# Fitting a helical minibinder to the strands of a HAD hydrolase

Exposed strands and loops pose a mixed chemical problem: backbone groups need hydrogen-bond partners, hydrophobic side chains need cover, and charged residues need water or a countercharge. All three occur at this site on a Cof-type HAD-IIB family hydrolase from the Parcubacteria group. The structures are computed and the effects on binding are estimated from them, with no experimental test.

Target sequence: MFSTNRQDFSKLLVIDLDDTLIGIGHRISQKNVSAVRRAARQGVAVTIATGRTFQTTQPFAKQLGIRLPLICYHGALVRTEHKVYIERMLPEFFIRSLIAFASRHKVQVCFYVSHHNIIYFNRPLDAFAKEYLNKIERVREITLVDFSTYTLLRTPIKCMMIGPEDKIARLEKLARKRWRTEMYITRSRPTLLEFLNNDISKGKAVEFIAKKFHIQPRNVVVIGDSYNDISMFRVAGTSIAVKNAPHEVEQAADHVVASWNHDGVAEAVEKFVVER

Starting binder: PSEELLEAHDAEIEALQKMRRLEYGEGEPPRAALEEYRRARDRLSRVPGGRRVVEAHAADAEELLGVVAEAMR

This is the structural model for those sequences.
């Protein structure tokens, strides 16, 4: 039986990253940083739940002083720098089906391998994907291979299809008709369609962390902005949407606070997490 | 796959990615990136199963070697 310098936590605070804690191209506001760090000083366990990779999430976690496992890839990966707690990769069976689907519909496809943050794109890289990587993706370290002749050596955690909004909307409908019960399918941006293991959600990852750290569900506080955050809302004792969230997401939350760019996270922490 | 193959594969991928950064106007000096790639490719080629991986990446590598050559001019 081994123990570390564990701290008994009064609450668990889980914060969504994009459009909750930050916006595209923005840093975490100083008010949000200060509020989250104050919660941690009061014995609140804090983590992030995001669709992002572990590598791209770590700088924000470090800025907030987070030492708990991070929830990445929409819940498919739960880890610290030193330990992997959950890693739910795409079933190998579906990789060829996803490649065939992308080829049939002439859409750019890529696969993410969580180990070493490797991203494989099917060659050639089309003009839309090239613009996406130049203007949106912060990680530009990609590898081009011909998926018709190459079997990935490492099993990917995520498949992503990238294209014009109207094409991706159509492909989403087709993919959900075919695989809704077999894969977790999400349209994280109008131009991105993502496929992950079906046995994942942010909510399941939050439950795992709460149980791991002996925190009762009633003491779990979650903050989010998107449909993928509703699974967290359902498992938390207190759920909070930022005002920039879609109406349906706000309706699913217990509370609504200011938008991400008006320090909504700080408001939520001050109202529902920290004691005066 | 063996641990040796996975490690050699990962090193070759990292070297390719460093050469790709030059395409975006970023990264290490072109000559250093080239040398790192050659070492990683040669190591990978010697590992059982590694030649197939080198061959699968060859088209990408050829394009990136062109990028490096242009950057060294």
């Amino acid at each position: 039986m081994f123990s570390t310098n564990r701290q008994d936590f009064s609450k668990l605070l889980v914060i969504d990253l994009d459009d909750t804690l930050i916006g595209i191209g923005h840093r975490i506001s100083q008010k949000n940083v200060s509020a989250v760090r104050r919660a941690a000083r009061q014995g609140v366990a804090v983590t992030i739940a995001t669709g992002r990779t572990f590598q791209t999430t770590q700088p924000f976690a470090k800025q907030l002083g987070i030492r708990l496992p991070l929830i990445c890839y929409h819940g498919a990966l739960v880890r610290t720098e030193h330990k992997v707690y959950i890693e739910r990769m795409l079933p190998e069976f579906f990789i060829r089906s996803l490649i065939a689907f992308a080829s049939r519909h002439k859409v750019q496809v890529c696969f993410y391998v969580s180990h070493h943050n490797i991203i494989y794109f099917n060659r050639p890289l089309d003009a839309f994907a090239k613009e996406y990587l130049n203007k949106i993706e912060r990680v530009r370290e990609i590898t081009l291979v011909d998926f018709s002749t190459y079997t990935l050596l490492r099993t990917p955690i995520k498949c992503m299809m990238i294209g014009p909004e109207d094409k991706i909307a159509r492909l989403e409908k087709l993919a959900r008709k075919r695989w809704r019960t077999e894969m977790y399918i999400t349209r994280s941006r109008p131009t991105l369609l993502e496929f992950l293991n079906n046995d994942i959600s942010k909510g399941k990852a939050v439950e795992f962390i709460a149980k791991k750290f002996h925190i009762q569900p009633r003491n779990v506080v979650v903050i989010g902005d998107s449909y993928n955050d509703i699974s967290m809302f359902r498992v938390a004792g207190t759920s909070i949407a930022v005002k920039n969230a879609p109406h349906e997401v706000e309706q699913a939350a217990d509370h609504v606070v200011a938008s991400w760019n008006h320090d909504g996270v700080a408001e939520a922490v001050e109202k529902f997490v920290v004691e005066r | 796959p063996s641990e040796e193959l996975l490690e050699a594969h990962d090193a070759e991928i990292e070297a390719l990615q460093k050469m790709r950064r030059l395409e975006y106007g970023e990264g290490e000096p072109p000559r250093a990136a080239l040398e790192e790639y050659r070492r990683a490719r040669d190591r990978l080629s010697r590992v059982p199963g590694g030649r197939r991986v080198v061959e699968a990446h060859a088209a990408d590598a050829e394009e990136l070697l062109g990028v490096v050559a242009e950057a060294m001019r």

The binder has 73 residues and meets the site with helices 1 and 3; every residue numbered above 100 belongs to the target. Each candidate is made from, and compared with, the parent sequence, meaning the best design so far.

## 1. H9→K/Y24→W

On binder helix 1, H9 hydrogen-bonds to target Y120 and touches L153, while Y24 rests against R140. The candidate ranks far lower. It has no reliable docked arrangement, so the damage cannot be traced to either substitution.

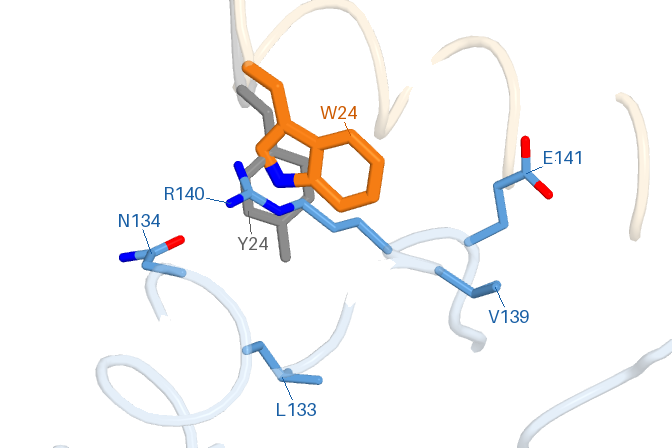
Y24→W overlaid on the parent pose near target N134, V139 and R140, with the old side chain gray, the new orange and target residues blue. Here and below, any dashes link polar atoms that lie close in one sampled model; only those that persist from model to model count as bonds in the text.

## 2. R20→E/R21→F

Binder R20 hydrogen-bonds to the backbone of target I142, and R21 forms a salt bridge with E141. Replacing both is predicted to weaken binding greatly. No convincing complex emerges, plausibly because two positive charges disappear and a negative one arrives near E141.

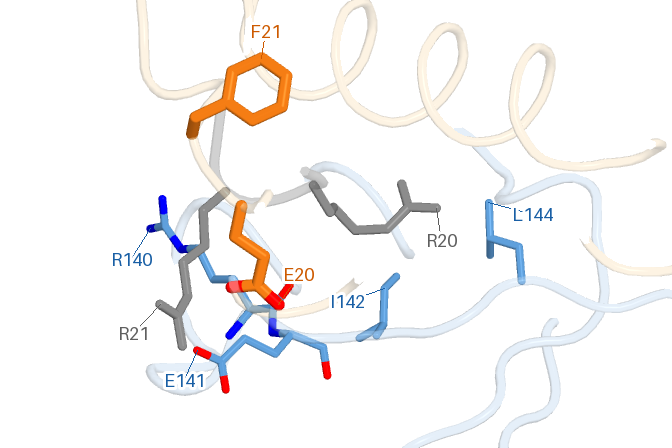
R20→E/R21→F overlaid on the parent pose, beside target R140, E141 and I142.

## 3. I13→D/R20→Q

Binder I13 sits against target I118, Y120 and T143, while R20 holds the I142 backbone. This pair ranks far lower, and its placement is uncertain. Burying a carboxylate beside hydrophobic residues is probably costly, though losing the arginine may also matter.

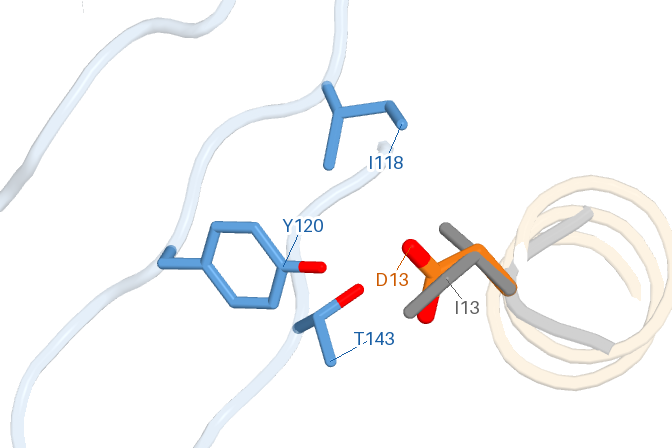
I13→D overlaid on the parent pose, facing target I118, Y120 and T143.

## 4. L5→V/H9→R

Binder L5 and H9 both contact target L153, and H9 also bonds to Y120. The candidate is predicted to bind much worse. With no dependable pose, the reason is conjecture: valine may fall short of L153, or arginine may fit poorly near target R154.

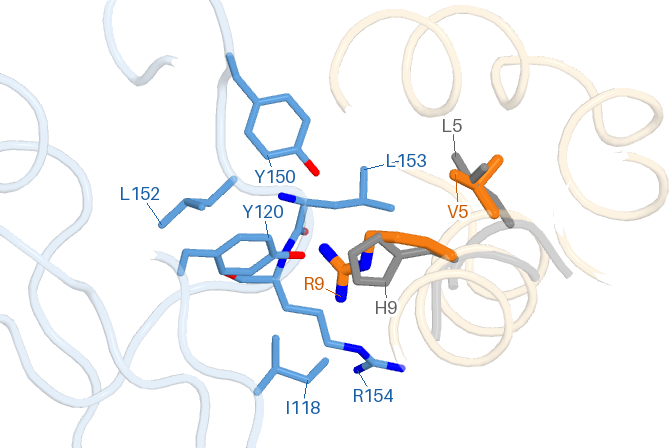
L5→V/H9→R overlaid on the parent pose, near target Y120, L153 and R154.

## 5. D60→F

On binder helix 3, D60 touches target L144 and hydrogen-bonds to its backbone. The substitution ranks lower. The ring finds I142 and T143, but the backbone bond is gone, as are the H9–Y120 and R20–I142 hydrogen bonds and the I13–T143 contact. Accommodating it apparently disturbs helix 1.

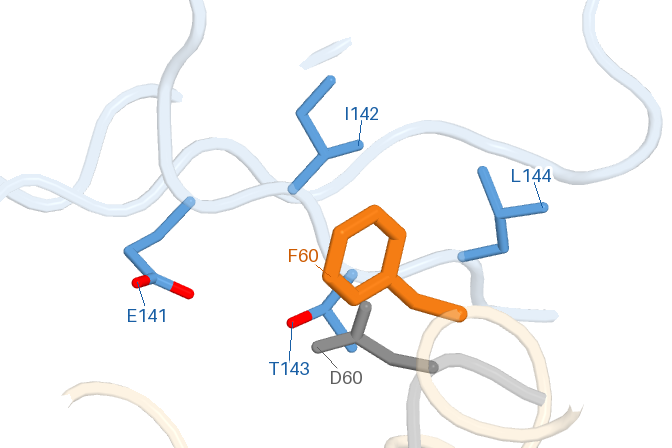
D60→F near target I142, T143 and L144, with the old binder overlaid on the new pose.

## 6. I13→V

This substitution trims one carbon from binder I13, which contacts target I118, Y120 and T143. It is predicted to strengthen binding, and V13 enters the parent sequence. Valine keeps only the I118 contact, so the contacts alone do not explain the gain; perhaps the helix settles more comfortably.

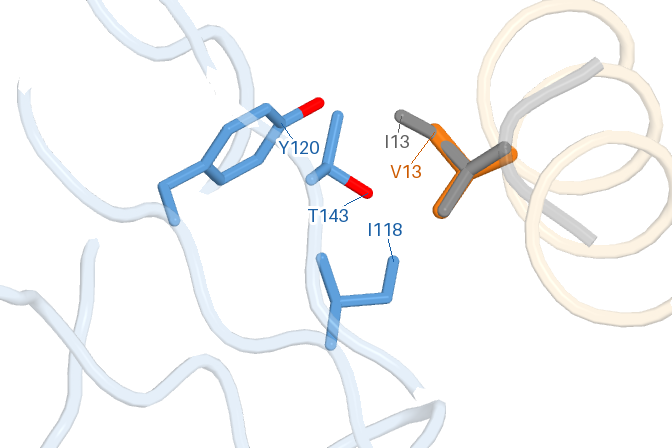
I13→V beside target I118, Y120 and T143.

## 7. D60→F

Phenylalanine again replaces the binder aspartate bonded to the target L144 backbone, now with V13 present. The candidate ranks far lower. F60 reaches only I142, and although binder V13 and Q17 gain contacts with H116, R20 lets go of I142. Once more, the ring seems to unsettle the other helix.

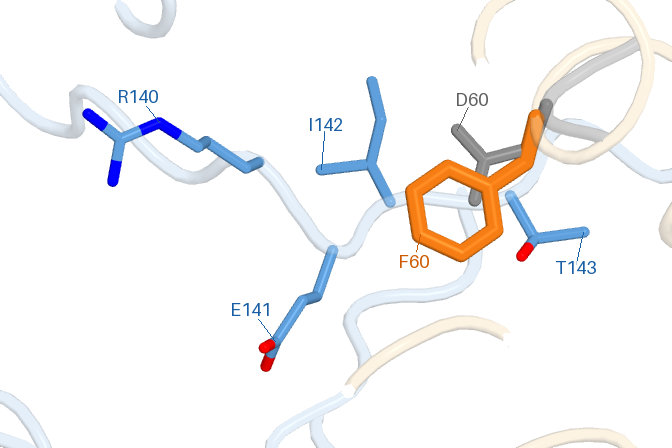
D60→F near target E141, I142 and T143, with the old binder overlaid on the new pose.

## 8. Y24→F

In the current parent, binder Y24 lies against target R140 and hydrogen-bonds to N134. Removing its hydroxyl leaves the ranking about the same, and the parent stands. F24 touches both residues, suggesting that the hydrogen bond contributes little.

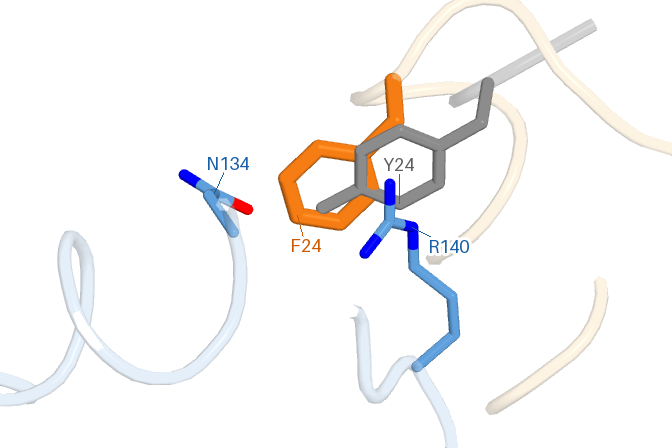
Y24→F beside target N134 and R140.

## 9. V53→W/H57→V

On binder helix 3, V53 contacts target L153, while H57 touches and hydrogen-bonds to Y120. Predicted binding is much worse, with no well-defined pose. Tryptophan may be too bulky, or valine may leave Y120 without a needed partner.

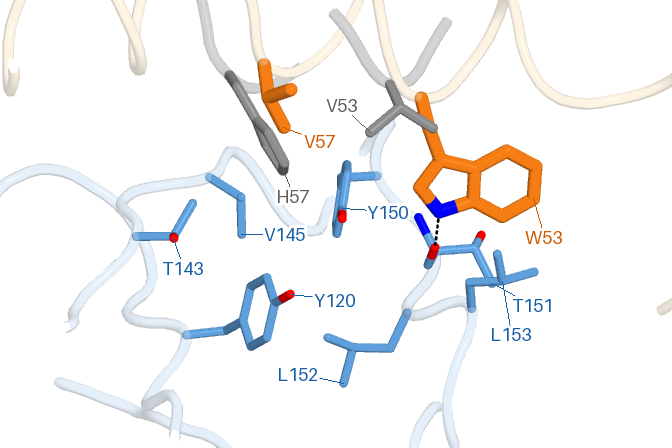
V53→W/H57→V near target Y120, Y150 and L153.

## 10. D10→H

Binder D10 forms a salt bridge with target R154 and a hydrogen bond with H116. This single substitution ranks far lower, and the binder no longer docks convincingly. A largely neutral histidine cannot replace the charge pair, which is the likely reason.

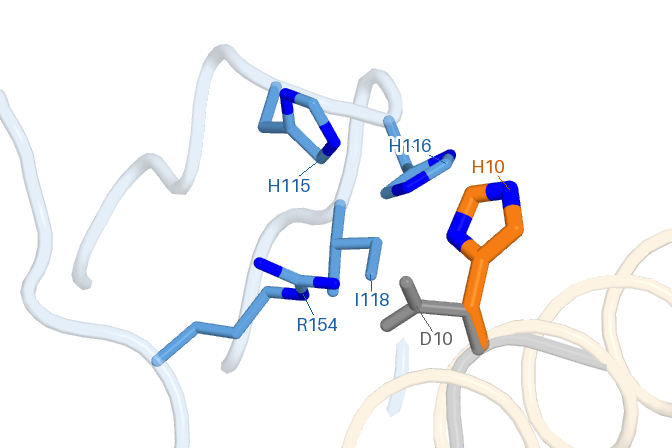
D10→H overlaid on the parent pose, among target H115, H116 and R154.

## 11. Y24→F/D60→Q

Binder Y24 contacts target N134 and R140, and D60 bonds to the L144 backbone. Together the substitutions are predicted to weaken binding sharply. F24 has no stable partner, and Q60 bonds to the I142 backbone while R20 loses its hold there. Since Y24→F alone is neutral, suspicion falls on the glutamine.

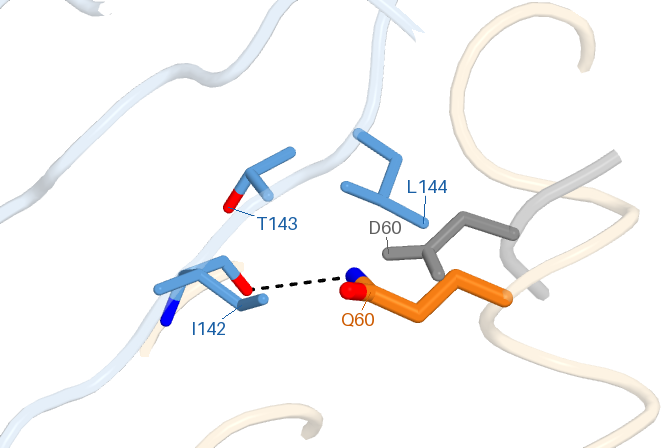
D60→Q beside target I142, T143 and L144.

## 12. Y24→A/A56→L

One substitution removes the binder ring beside target N134 and R140; the other enlarges A56, which sits against Y150. The result ranks far lower and lacks a trustworthy pose. Lost aromatic packing, crowding at Y150, or both could be responsible.

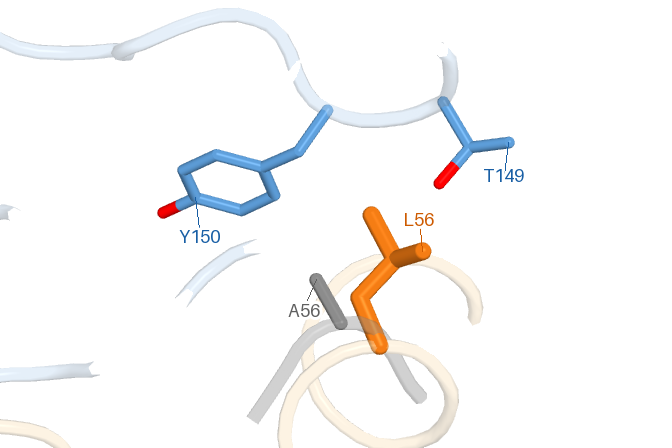
A56→L beside target T149 and Y150.

## 13. A59→P/D60→F

Binder A59 only grazes target R123, while its neighbor D60 holds the L144 backbone. The pair is predicted to bind better, and both substitutions join V13 in the parent sequence.

P59 still just brushes R123, but F60 now spans I142, T143 and L144. Binder D10 gains a hydrogen bond to H115, and R20 switches its backbone partner from I142 to R140. Because D60→F alone ranks far lower on this same parent, proline probably alters the local helix geometry so that the ring fits. Proline alone is untested.

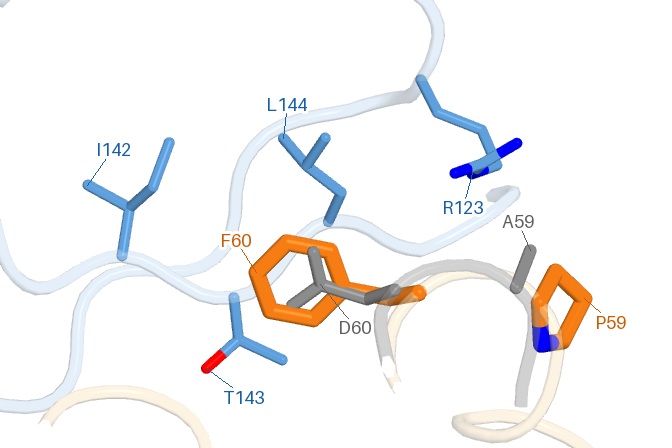
A59→P/D60→F against target R123, I142, T143 and L144.

## 14. H9→E/E12→Y

Binder H9 bonds to target Y120 and touches L153, whereas E12 has no lasting contact with the target. The candidate ranks higher, and both substitutions carry forward.

E9 lies against Y120 and L153 and hydrogen-bonds to Y150, while Y12 remains unengaged. Binder P1 picks up L153, H57 meets Y120, and Y24 moves from R140 to V139, although E26 loses its salt bridge to R140. Glutamate makes the direct contacts, but this comparison cannot divide the credit.

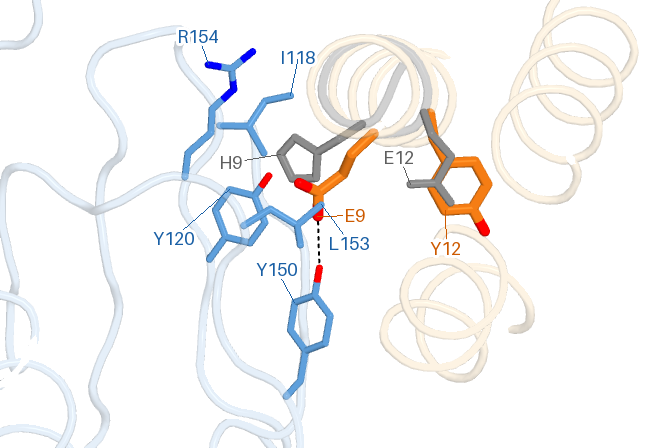
H9→E/E12→Y with target Y120, Y150, L153 and R154.

## 15. P1→F/V53→Y

At the binder's N terminus, P1 touches target L153, while V53 contacts both Y150 and L153. Predicted binding is essentially unchanged, so the parent is kept. The rings preserve those contacts, and Y53 adds a hydrogen bond to the T151 backbone, with no evident net benefit.

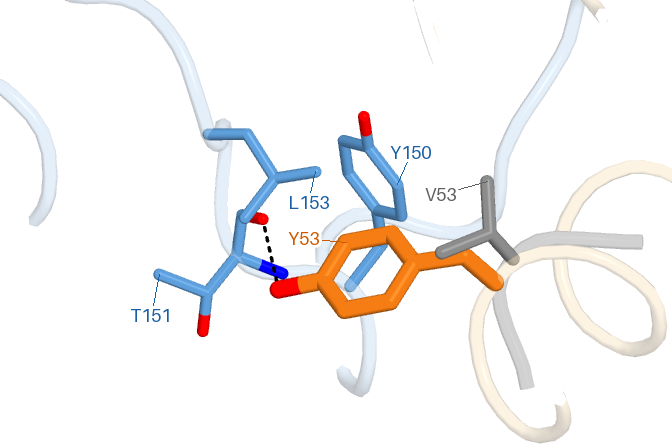
V53→Y beside target Y150, T151 and L153.

## 16. Q17→H/A56→V

Binder Q17, on helix 1, contacts target I118 and E141 and bonds to the I142 backbone; A56 faces Y150. This candidate ranks far lower.

H17 keeps the backbone bond and adds one to T143, and V56 reaches V145 as well as Y150. However, the V13–I118, R20–R140 and Y24–V139 contacts disappear. Either bulkier residue might shift helix 1 out of its seat.

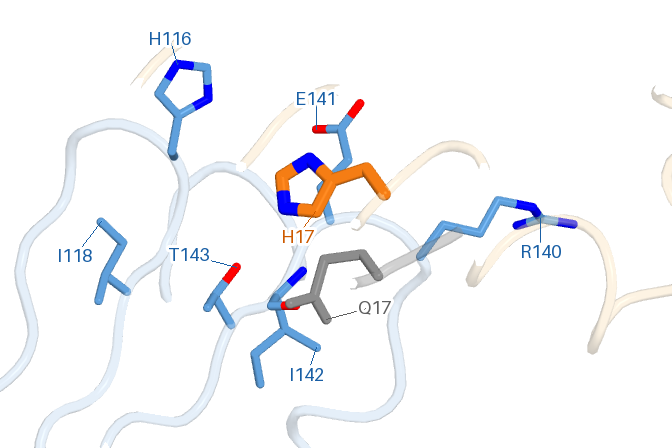
Q17→H among target H116, I118, E141, I142 and T143.

## 17. E9→Q

Binder E9 rests against target Y120 and L153 and hydrogen-bonds to Y150; glutamine has nearly the same shape without the charge. The substitution is predicted to weaken binding greatly and is not kept.

Q9 retains Y150 and L153, but both it and binder H57 lose their packing against Y120. The carboxylate appears to matter, perhaps as a stronger hydrogen-bond acceptor or through attraction to nearby R154.

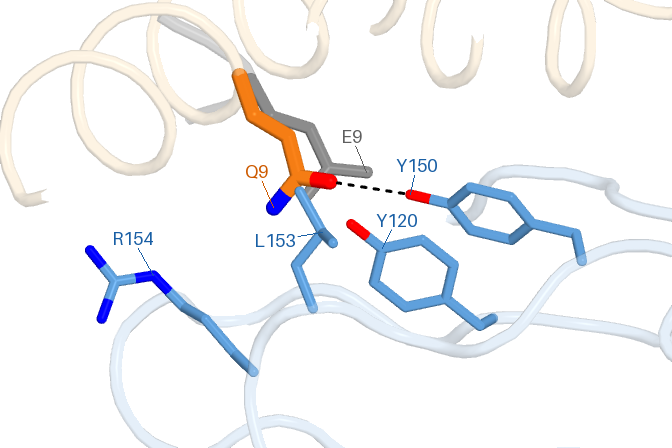
E9→Q among target Y120, Y150, L153 and R154.

## What the predictions favor

The best design is candidate 14, which carries H9→E/E12→Y/I13→V/A59→P/D60→F. It ranks far higher than the start, and its interface is modeled with confidence.

Final binder: PSEELLEAEDAYVEALQKMRRLEYGEGEPPRAALEEYRRARDRLSRVPGGRRVVEAHAPFAEELLGVVAEAMR

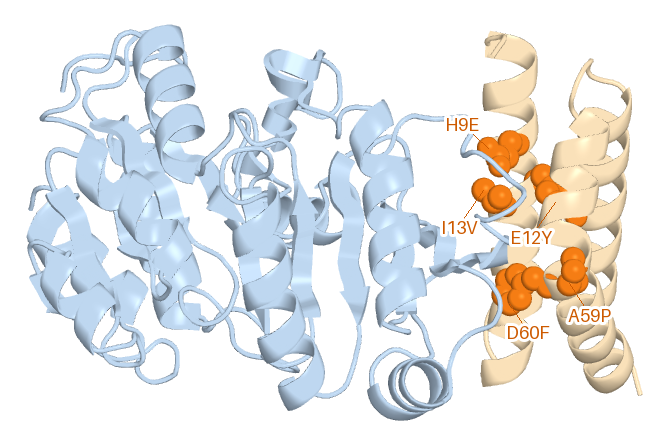
The final complex, with the target pale blue, the binder pale orange and side chains that differ from the start as orange spheres.

Along binder helix 1, the predictions favor acids toward one end and bases toward the other. E9 bonds to target Y150 and D10 pairs with R154, and replacing either alone is costly. Farther along, Q17 and R20 engage the backbone at I142 and R140, and R21 pairs with E141, although these three are varied only in double substitutions.

Hydrophobic contacts appear to depend on fit. Binder L5, L6 and V53 cover target L153, valine is preferred to isoleucine at position 13 against I118, and either tyrosine or phenylalanine serves at 24 in the background tested. On helix 3, the favored design keeps a small A56 against Y150 and H57 against Y120, T143 and V145, with F60 lying along the strand from I142 to L144.

The predictions argue against neutralizing binder positions 9 or 10, and against introducing F60 without P59. Less directly, the paired substitutions disfavor acids at 13 or 20, bases at 9, glutamine at 60 and extra bulk at 56. Above all, a new local contact is not expected to help if it costs helix 1 its hold on the target backbone.